The target was the probable endolytic peptidoglycan transglycosylase RlpA from Bacteroidota, or possibly one domain of it.

Target sequence: MKNIFLMLFIAMLFACSPKVSQTGKASFYGDKFNGRKTASGVTFRNSKKIAAHKTLPFGTKVKVTNLANGKSTKVVIQDRGPHVAGRIIDLSKKSARKIGMIDQGIGNVKIEYKKQK

Starting binder sequence: MKLEELVEKLNKKADEKGYPVEVELYKDPETGTFEVYIKGLKGGVQFNVKKVKEASPEELKKILEESIKDKDEEIKEIAKELFEELVKILKEQ

This is the structural model for those sequences.
């Protein structure tokens, strides 16, 4: 009986993809950054769904939700930062526009991503 | 001087130099004091306005050194120059 419950518990853990959620503030990049290299070495374009995060591996796909309106978009981490307390992500303008954040300047967001190996 | 004018002057300096940074003003929620954040690709550097304004020359050197520690070399160069301008503006009274 005990061993069956443990095996079922372990099996349920393997069946679920772990996701991580984080809340904080977001900002976005101005157009002067277009054409410049990010920390990952890719060329930054405000027309792409690129973002900066302090620690997530480059290439991580992140769902960003604007908590003010519930709009969300997916971005790819390609840069480092922001190094500001309470700010968790900096977005390209395309990403900020898709979640209705351009006029806010700084928005309250939730980010969600799969736990990295 | 108003802090908005400080940030405008720093952004003007960065634009004149062609530096790929945006300077922002940010209030630290823990201390209630203002931070100047030099945002770049590959991260950024921040300086506390009150600490810089009140710092001795020796303390200014330590503030700069700690703020640019472990930063990309391009950001270090930009931050050093913008920090000099920040100190100049804040000490002109």
């Amino acid at each position: 009986m005990k061993n069956i419950f443990l095996m079922l518990f372990i099996a349920m853990l393997f069946a679920c993809s772990p996701k991580v959620s984080q809340t904080g503030k977001a900002s976005f990049y101005g157009d002067k950054f277009n054409g410049r290299k990010t920390a990952s070495g890719v060329t930054f374009r405000n027309s792409k769904k690129i973002a900066a995060h302090k620690t997530l591996p480059f290439g991580t796909k992140v769902k960003v939700t604007n908590l003010a309106n519930g709009k969300s978009t997916k971005v790819v981490i390609q840069d480092r930062g922001p190094h500001v307390a309470g700010r968790i992500i900096d977005l390209s303008k395309k990403s900020a526009r898709k979640i209705g954040m351009i006029d806010q300047g700084i928005g309250n967001v939730k980010i969600e991503y799969k736990k990295q190996k | 001087m108003k802090l908005e004018e400080l940030v405008e002057k720093l952004n003007k300096k960065a634009d004149e130099k062609g530096y790929p940074v945006e300077v922002e003003l940010y209030k630290d929620p823990e201390t209630g004091t203002f931070e100047v954040y030099i945002k770049g690709l590959k991260g950024g550097v921040q300086f506390n306005v009150k600490k810089v304004k009140e710092a001795s020359p020796e303390e200014l050197k330590k503030i700069l050194e700690e703020s640019i520690k472990d930063k990309d070399e391009e950001i270090k160069e930009i931050a050093k120059e913008l920090f000099e301008e920040l100190v100049k503006i804040l000490k002109e009274q």

All structures and binding effects described here were computed, and none was measured.

## Round 1: position 37

Changing Y to R at position 37, in the binder's second strand, brought a large predicted loss. The tyrosine had rested against target H83 and V84 and hydrogen-bonded to the H83 backbone. The arginine variant could not be placed reliably on the target, so its contacts were unknown. A flexible, charged chain was probably a poor substitute for a flat ring here. The starting design remained the parent.

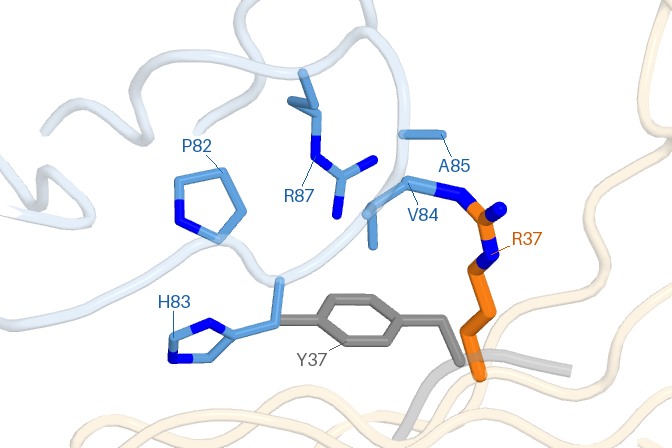
Y to R at binder position 37 near target H83, V84 and R87, with the old side chain gray, the new one orange and target residues blue. Throughout, dashed lines are the polar contacts of just the one model drawn; only those that persist from model to model count as bonds in the text.

## Round 2: position 24

With E to P at position 24, in the first strand, the binder was predicted to bind far worse. The glutamate had formed a salt bridge with target R87, and no trustworthy pose emerged with proline. Proline has neither a charge nor a backbone NH, so it may have disrupted the strand as well as removing the bridge.

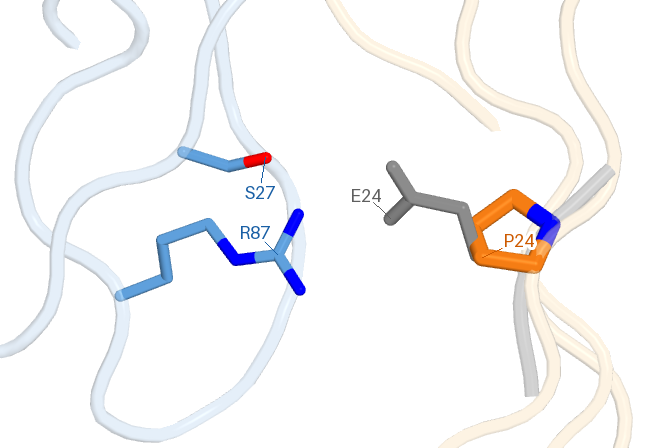
E to P at binder position 24, with the variant laid onto the parent's pose beside target S27 and R87.

## Round 3: position 42

The loop mutation K to L at position 42 was predicted to be severely damaging. The lysine had lain against target T38 and A39, with a backbone hydrogen bond to target D79. The variant's placement was too uncertain to interpret. Leucine could in principle make the same backbone bond, which suggested that lysine's long, unbranched shape or its charge mattered.

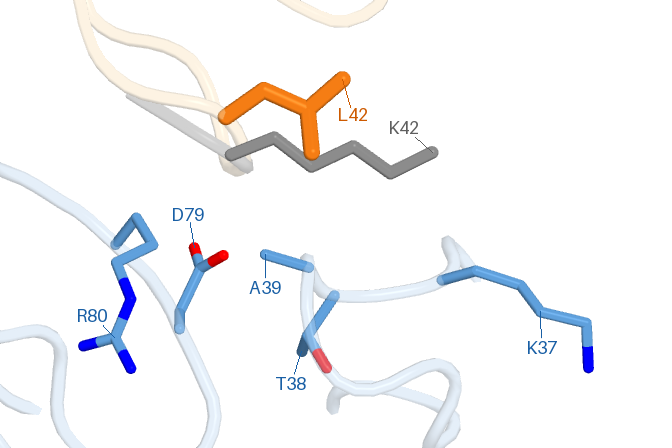
K to L at binder position 42, with target T38, A39 and D79.

## Round 4: position 40

G to A at position 40, in the same loop, was predicted to be advantageous. The glycine had only grazed target Y29, F33 and D79, and the alanine just brushed the latter two. Nearby, binder K39 gained packing on target F33, and binder K42 on target K37. Hydrogen bonds were lost from binder G43 to target R80, and from binder G44 and K71 to target H83.

Alanine restricts the backbone more than glycine does, so it may have helped by steadying the loop. This variant became the parent.

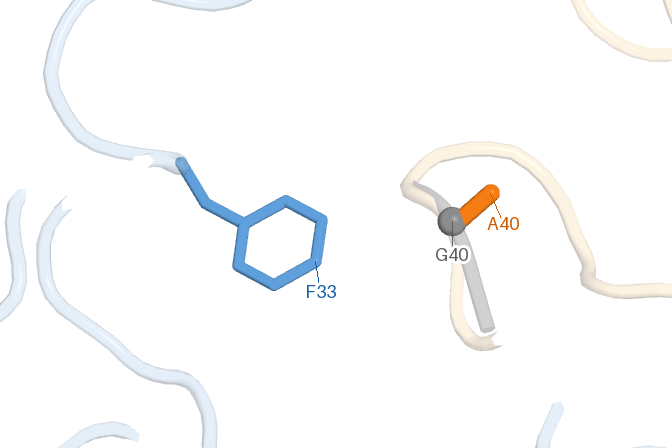
G to A at binder position 40, beside target F33.

## Round 5: position 24

E to S at position 24 was predicted to destabilize the complex. The salt bridge to target R87 disappeared, and the serine found no lasting partner. Binder K39 gained a salt bridge with target D90, while binder Y37 lost its packing on target P82. Serine, like proline before it, lacked glutamate's reach and charge, which could explain part of both losses.

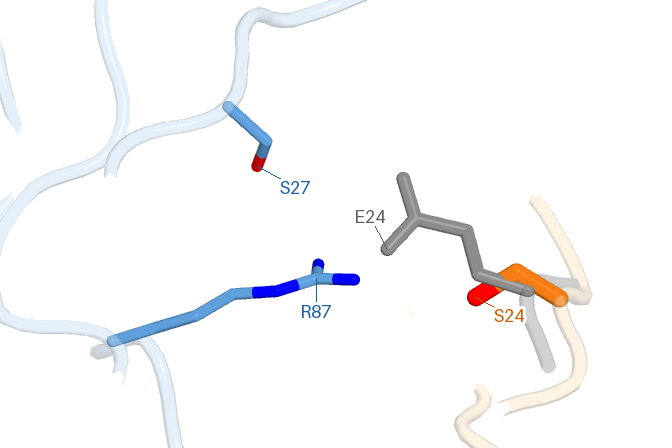
E to S at binder position 24, with target S27 and R87.

## Round 6: position 26

A large predicted loss followed Y to R at position 26, in the first strand. In the parent, the tyrosine had packed against target V84, R87 and I106 and hydrogen-bonded to R87. Arginine kept only the V84 contact, and binder Y37 lost its packing on target P82. The mutation probably hurt both by removing a broad ring from nonpolar neighbours and by putting positive charge near target R87.

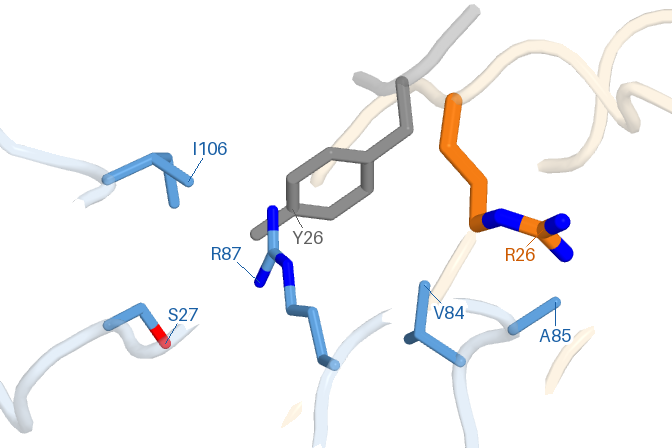
Y to R at binder position 26, with target V84, R87 and I106.

## Round 7: position 20

P to A at position 20, in the loop before the first strand, was predicted to be tolerated. Both residues rested on target R36, so a small nonpolar side chain seemed sufficient without proline's ring. With no clear gain, the parent kept its proline.

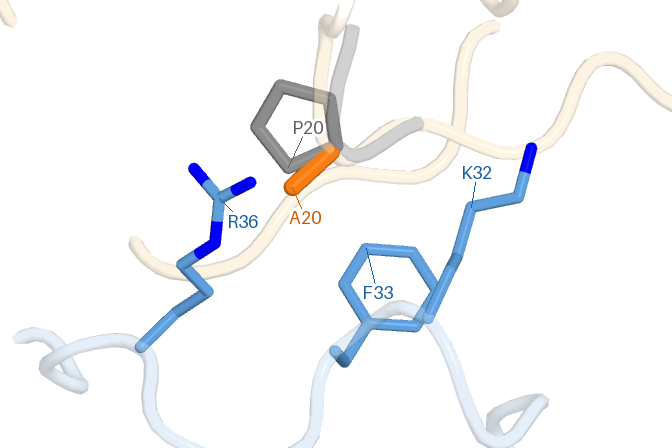
P to A at binder position 20, near target K32, F33 and R36.

## Round 8: position 41

The binder carrying L to K at position 41 was predicted to bind much worse. This loop leucine had nestled among target Y29, F33, R36, F44 and D79, and the lysine variant had no dependable pose. Aromatic rings make a good setting for a hydrophobic side chain. Burying a charge among them, close to target R36, was likely to be costly.

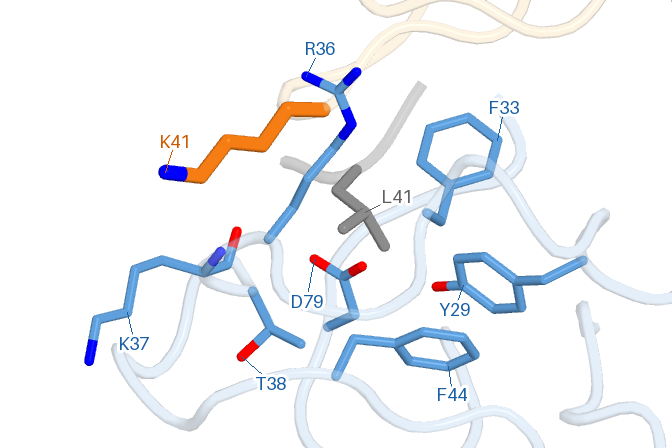
L to K at binder position 41, among target Y29, F33, R36, F44 and D79.

## Round 9: position 22

E to F at position 22, in the first strand, gave a predicted loss. The glutamate had hydrogen-bonded to the backbone of target G30 while lying against target K32 and F33. Phenylalanine retained only the F33 contact. Its ring could not replace the hydrogen bond, and pairing two aromatic residues was apparently too little compensation.

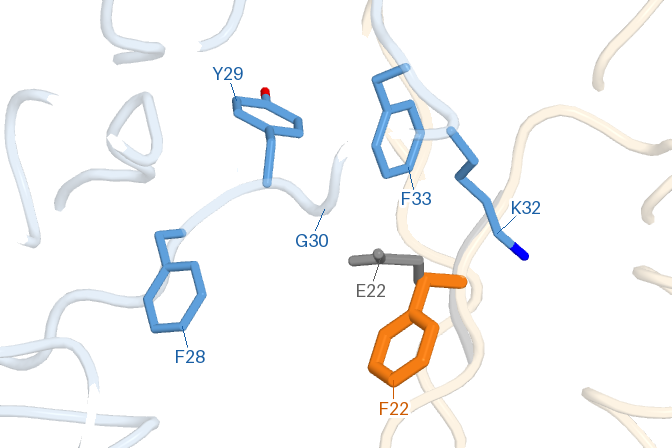
E to F at binder position 22, with target G30, K32 and F33.

## Round 10: position 41

L to I at position 41 was predicted to be damaging. Isoleucine still met target Y29, F33, R36 and F44, but touched T38 in place of D79. Binder G43 regained its backbone bond to target R80, whereas binder K39 lost packing on target Y29, and binder K42 on target K37.

The predicted cost was smaller than with lysine, consistent with a hydrophobic site. Shape seemed to count too, since isoleucine branches closer to the backbone and may have nudged the loop. The parent still differed from the start only at position 40.

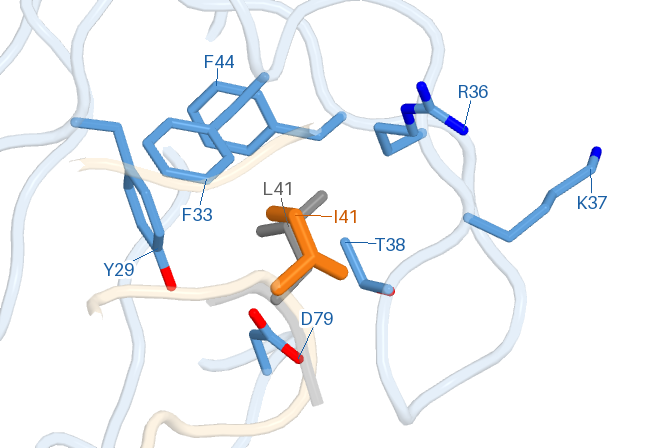
L to I at binder position 41, among target Y29, F33, R36, T38, F44 and D79.

## Round 11: position 71

K to A at position 71, in a later loop, was predicted to stabilize the complex. The lysine had made only glancing contact with target H83 since round 4, and alanine did the same.

The differences lay elsewhere. Binder Y37 gave up its bond to the target H83 backbone, gaining packing on target R87 and a hydrogen bond to target D90. Binder Y26 left target V84 and picked up K25, and binder E24 lost its salt bridge with target R87. The strands seemed to have settled differently, although the contacts at position 71 did not explain why. The mutation was carried into the new parent.

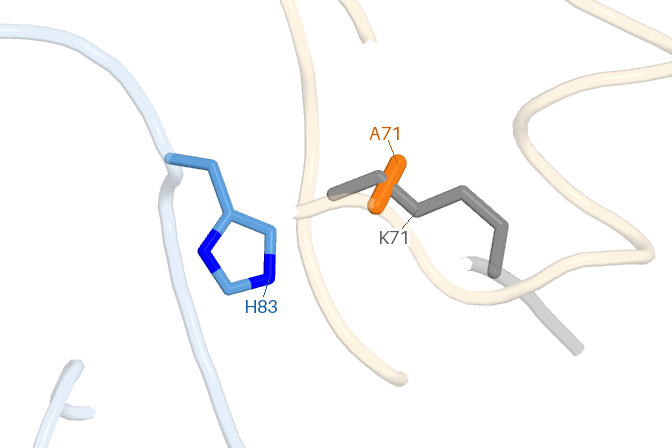
K to A at binder position 71, beside target H83.

## Round 12: position 40

Reverting A to G at position 40 was predicted to destabilize the complex strongly. Either residue only skimmed target Y29, F33 and D79, but older contacts returned: binder E24 with target R87, binder Y26 with target V84, and binder Y37 with the target H83 backbone. Binder Y37 lost its contacts with target R87 and D90, and binder K39 its packing on target F28.

Alanine had now been favored over glycine in two backgrounds, supporting the idea that it shaped the loop. It stayed in the parent.

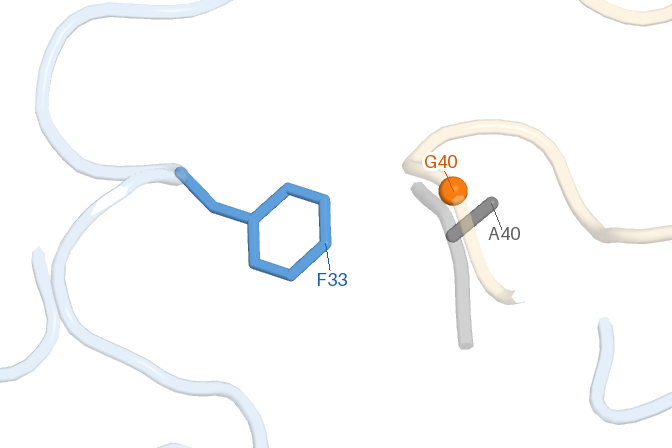
A to G at binder position 40, beside target F33.

## Round 13: position 19

Y to L at position 19 produced a large predicted loss. Both residues at this loop position had only slight contact with target K32. Binder K39 gained packing on target F33, while binder D70 lost its packing and backbone hydrogen bond with target H83. The local contacts did not account for so large an effect, and the tyrosine may instead have supported the binder's own fold.

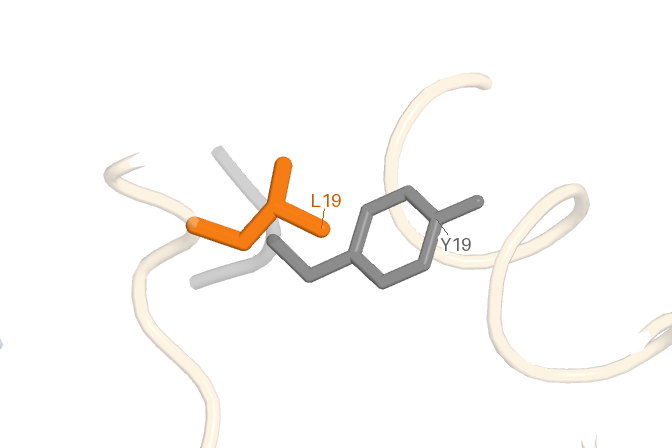
Y to L at binder position 19, with no target residue close enough to be drawn.

## Round 14: position 33

T to E at position 33, in the second strand, left predicted binding about the same. Neither side chain held a steady contact with the target, so the added charge apparently had no partner there. The mutation was not kept.

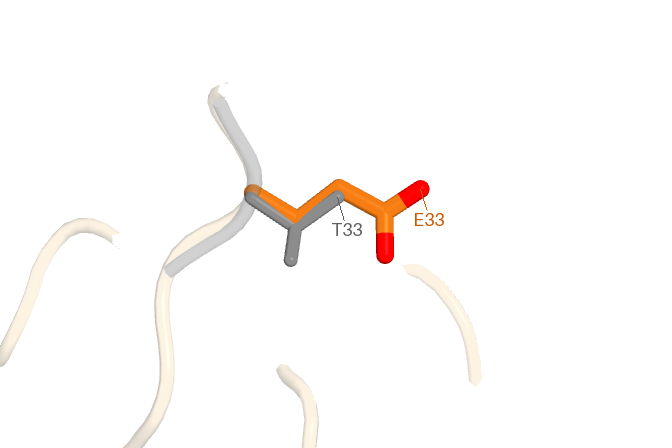
T to E at binder position 33, with no target residue near enough to show.

## Round 15: position 46

With Q to A at position 46, in the third strand, the binder was predicted to bind better. The glutamine had packed on target V84 and hydrogen-bonded to target R87. Alanine preserved the packing and dropped the bond, and binder E35 now formed a salt bridge with target R87.

Shortening the side chain may have freed that arginine to exchange a neutral partner for a charged one. The new parent carried alanines at positions 40, 46 and 71.

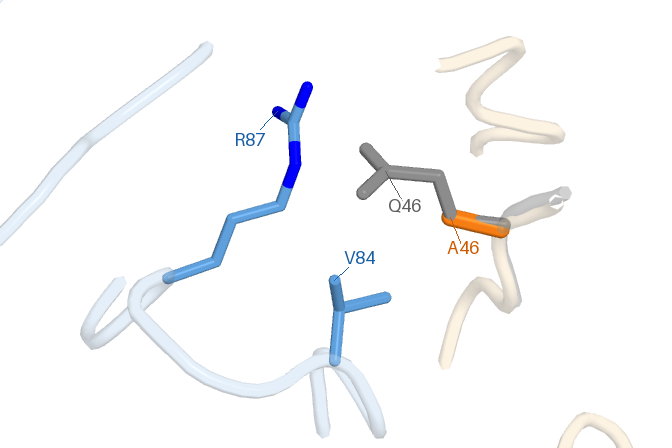
Q to A at binder position 46, with target V84 and R87.

## Round 16: position 20

In this parent, P to A at position 20 was predicted to be neutral. Alanine again took over the contact with target R36. Binder E24 lost its packing on target I106, without an evident overall cost. Proline was retained.

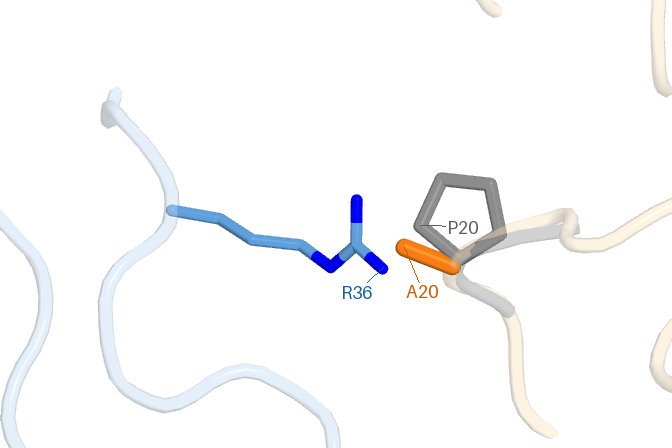
P to A at binder position 20, against target R36.

## Round 17: position 33

Repeating T to E at position 33 made no clear difference to predicted binding. As before, neither residue engaged the target consistently, and the parent kept threonine.

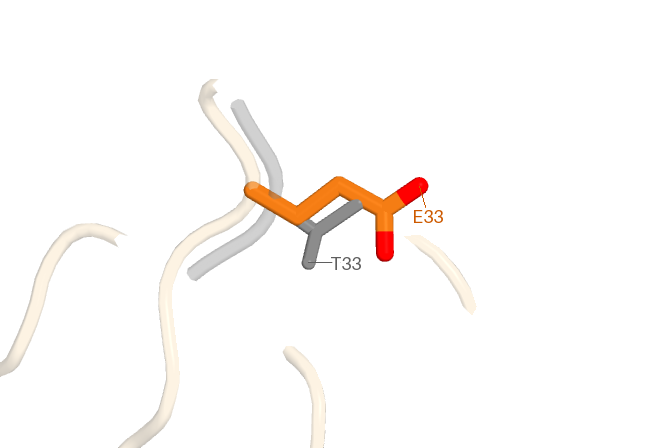
T to E at binder position 33, with no target residue within drawing range.

## Round 18: position 37

Y to W at position 37 was predicted to be highly damaging. By now the tyrosine packed against target P82, V84, R87 and D90 and hydrogen-bonded to D90. Tryptophan touched only target R87 and I106. Binder E24 and K39 also lost their hydrogen bonds to target S27, and binder E35 its salt bridge with target R87.

The larger ring probably did not fit the same space and disturbed its neighbours. Together with round 1, this suggested a preference for tyrosine's particular size and hydroxyl group.

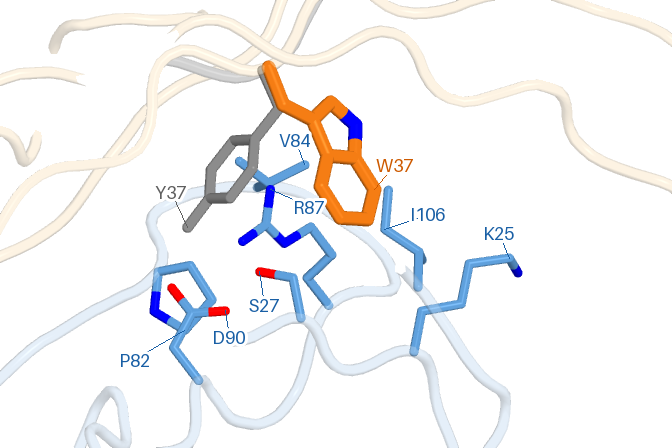
Y to W at binder position 37, with target S27, P82, V84, R87, D90 and I106.

## Round 19: position 57

P to E at position 57, in the third helix, was predicted to be tolerated. Neither residue made lasting contact with the target, consistent with a position outside the interface. The parent was left unchanged.

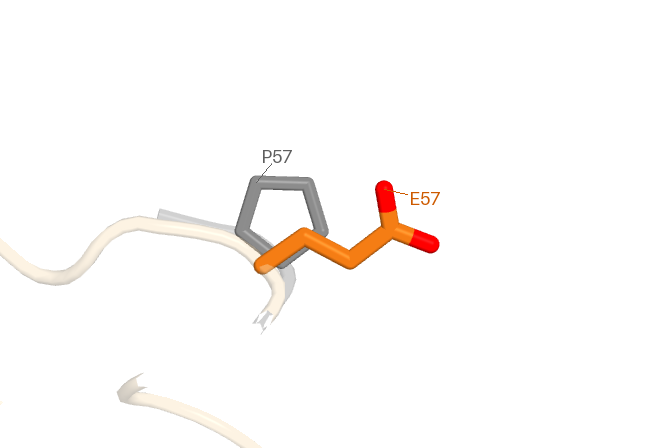
P to E at binder position 57, with no target residue close enough to appear.

## The final design and the target's preferences

The best design was the parent from round 15, combining G to A at position 40, Q to A at position 46 and K to A at position 71. It was predicted to bind far better than the start, and its interface was modelled with confidence.

Final binder sequence: MKLEELVEKLNKKADEKGYPVEVELYKDPETGTFEVYIKALKGGVAFNVKKVKEASPEELKKILEESIKDADEEIKEIAKELFEELVKILKEQ

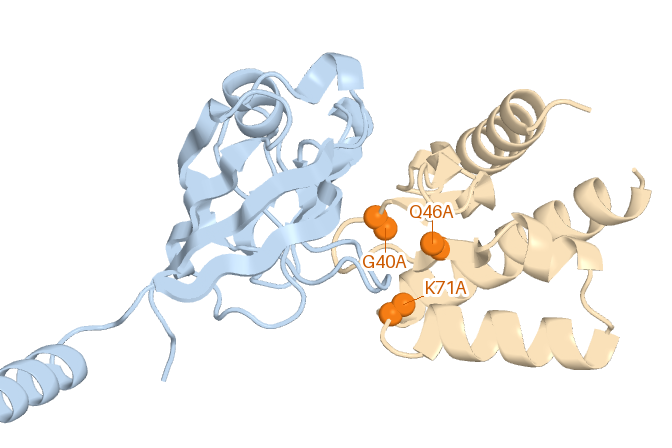
The final complex, with the target pale blue, the binder pale orange and the side chains that differ from the start shown as orange spheres.

The predictions favored an interface carried by the binder's strands and the loop around position 41. That position called for leucine among target Y29, F33, R36 and F44, followed by lysine at 42 against target T38 and A39. Tyrosine was preferred at binder position 37, between target P82, V84, R87 and D90, and at 26, against target K25 and I106.

Glutamate was favored at binder position 22, bonding to the target G30 backbone, and at 24, which ended up bonding to target S27. Binder E35 paired with target R87, D15 with target K32, and K39 with target S27 and the F28 backbone, although these binder positions were never varied.

Away from the anchors, the predictions favored alanine at binder positions 40, 46 and 71 and tyrosine at 19, while the mutations tried at 20, 33 and 57 mattered little. They argued against positive charge at 26, 37 or 41, a larger ring at 37, isoleucine at 41, glycine at 40, and replacing the polar residues at 22, 24 or 42 with nonpolar ones.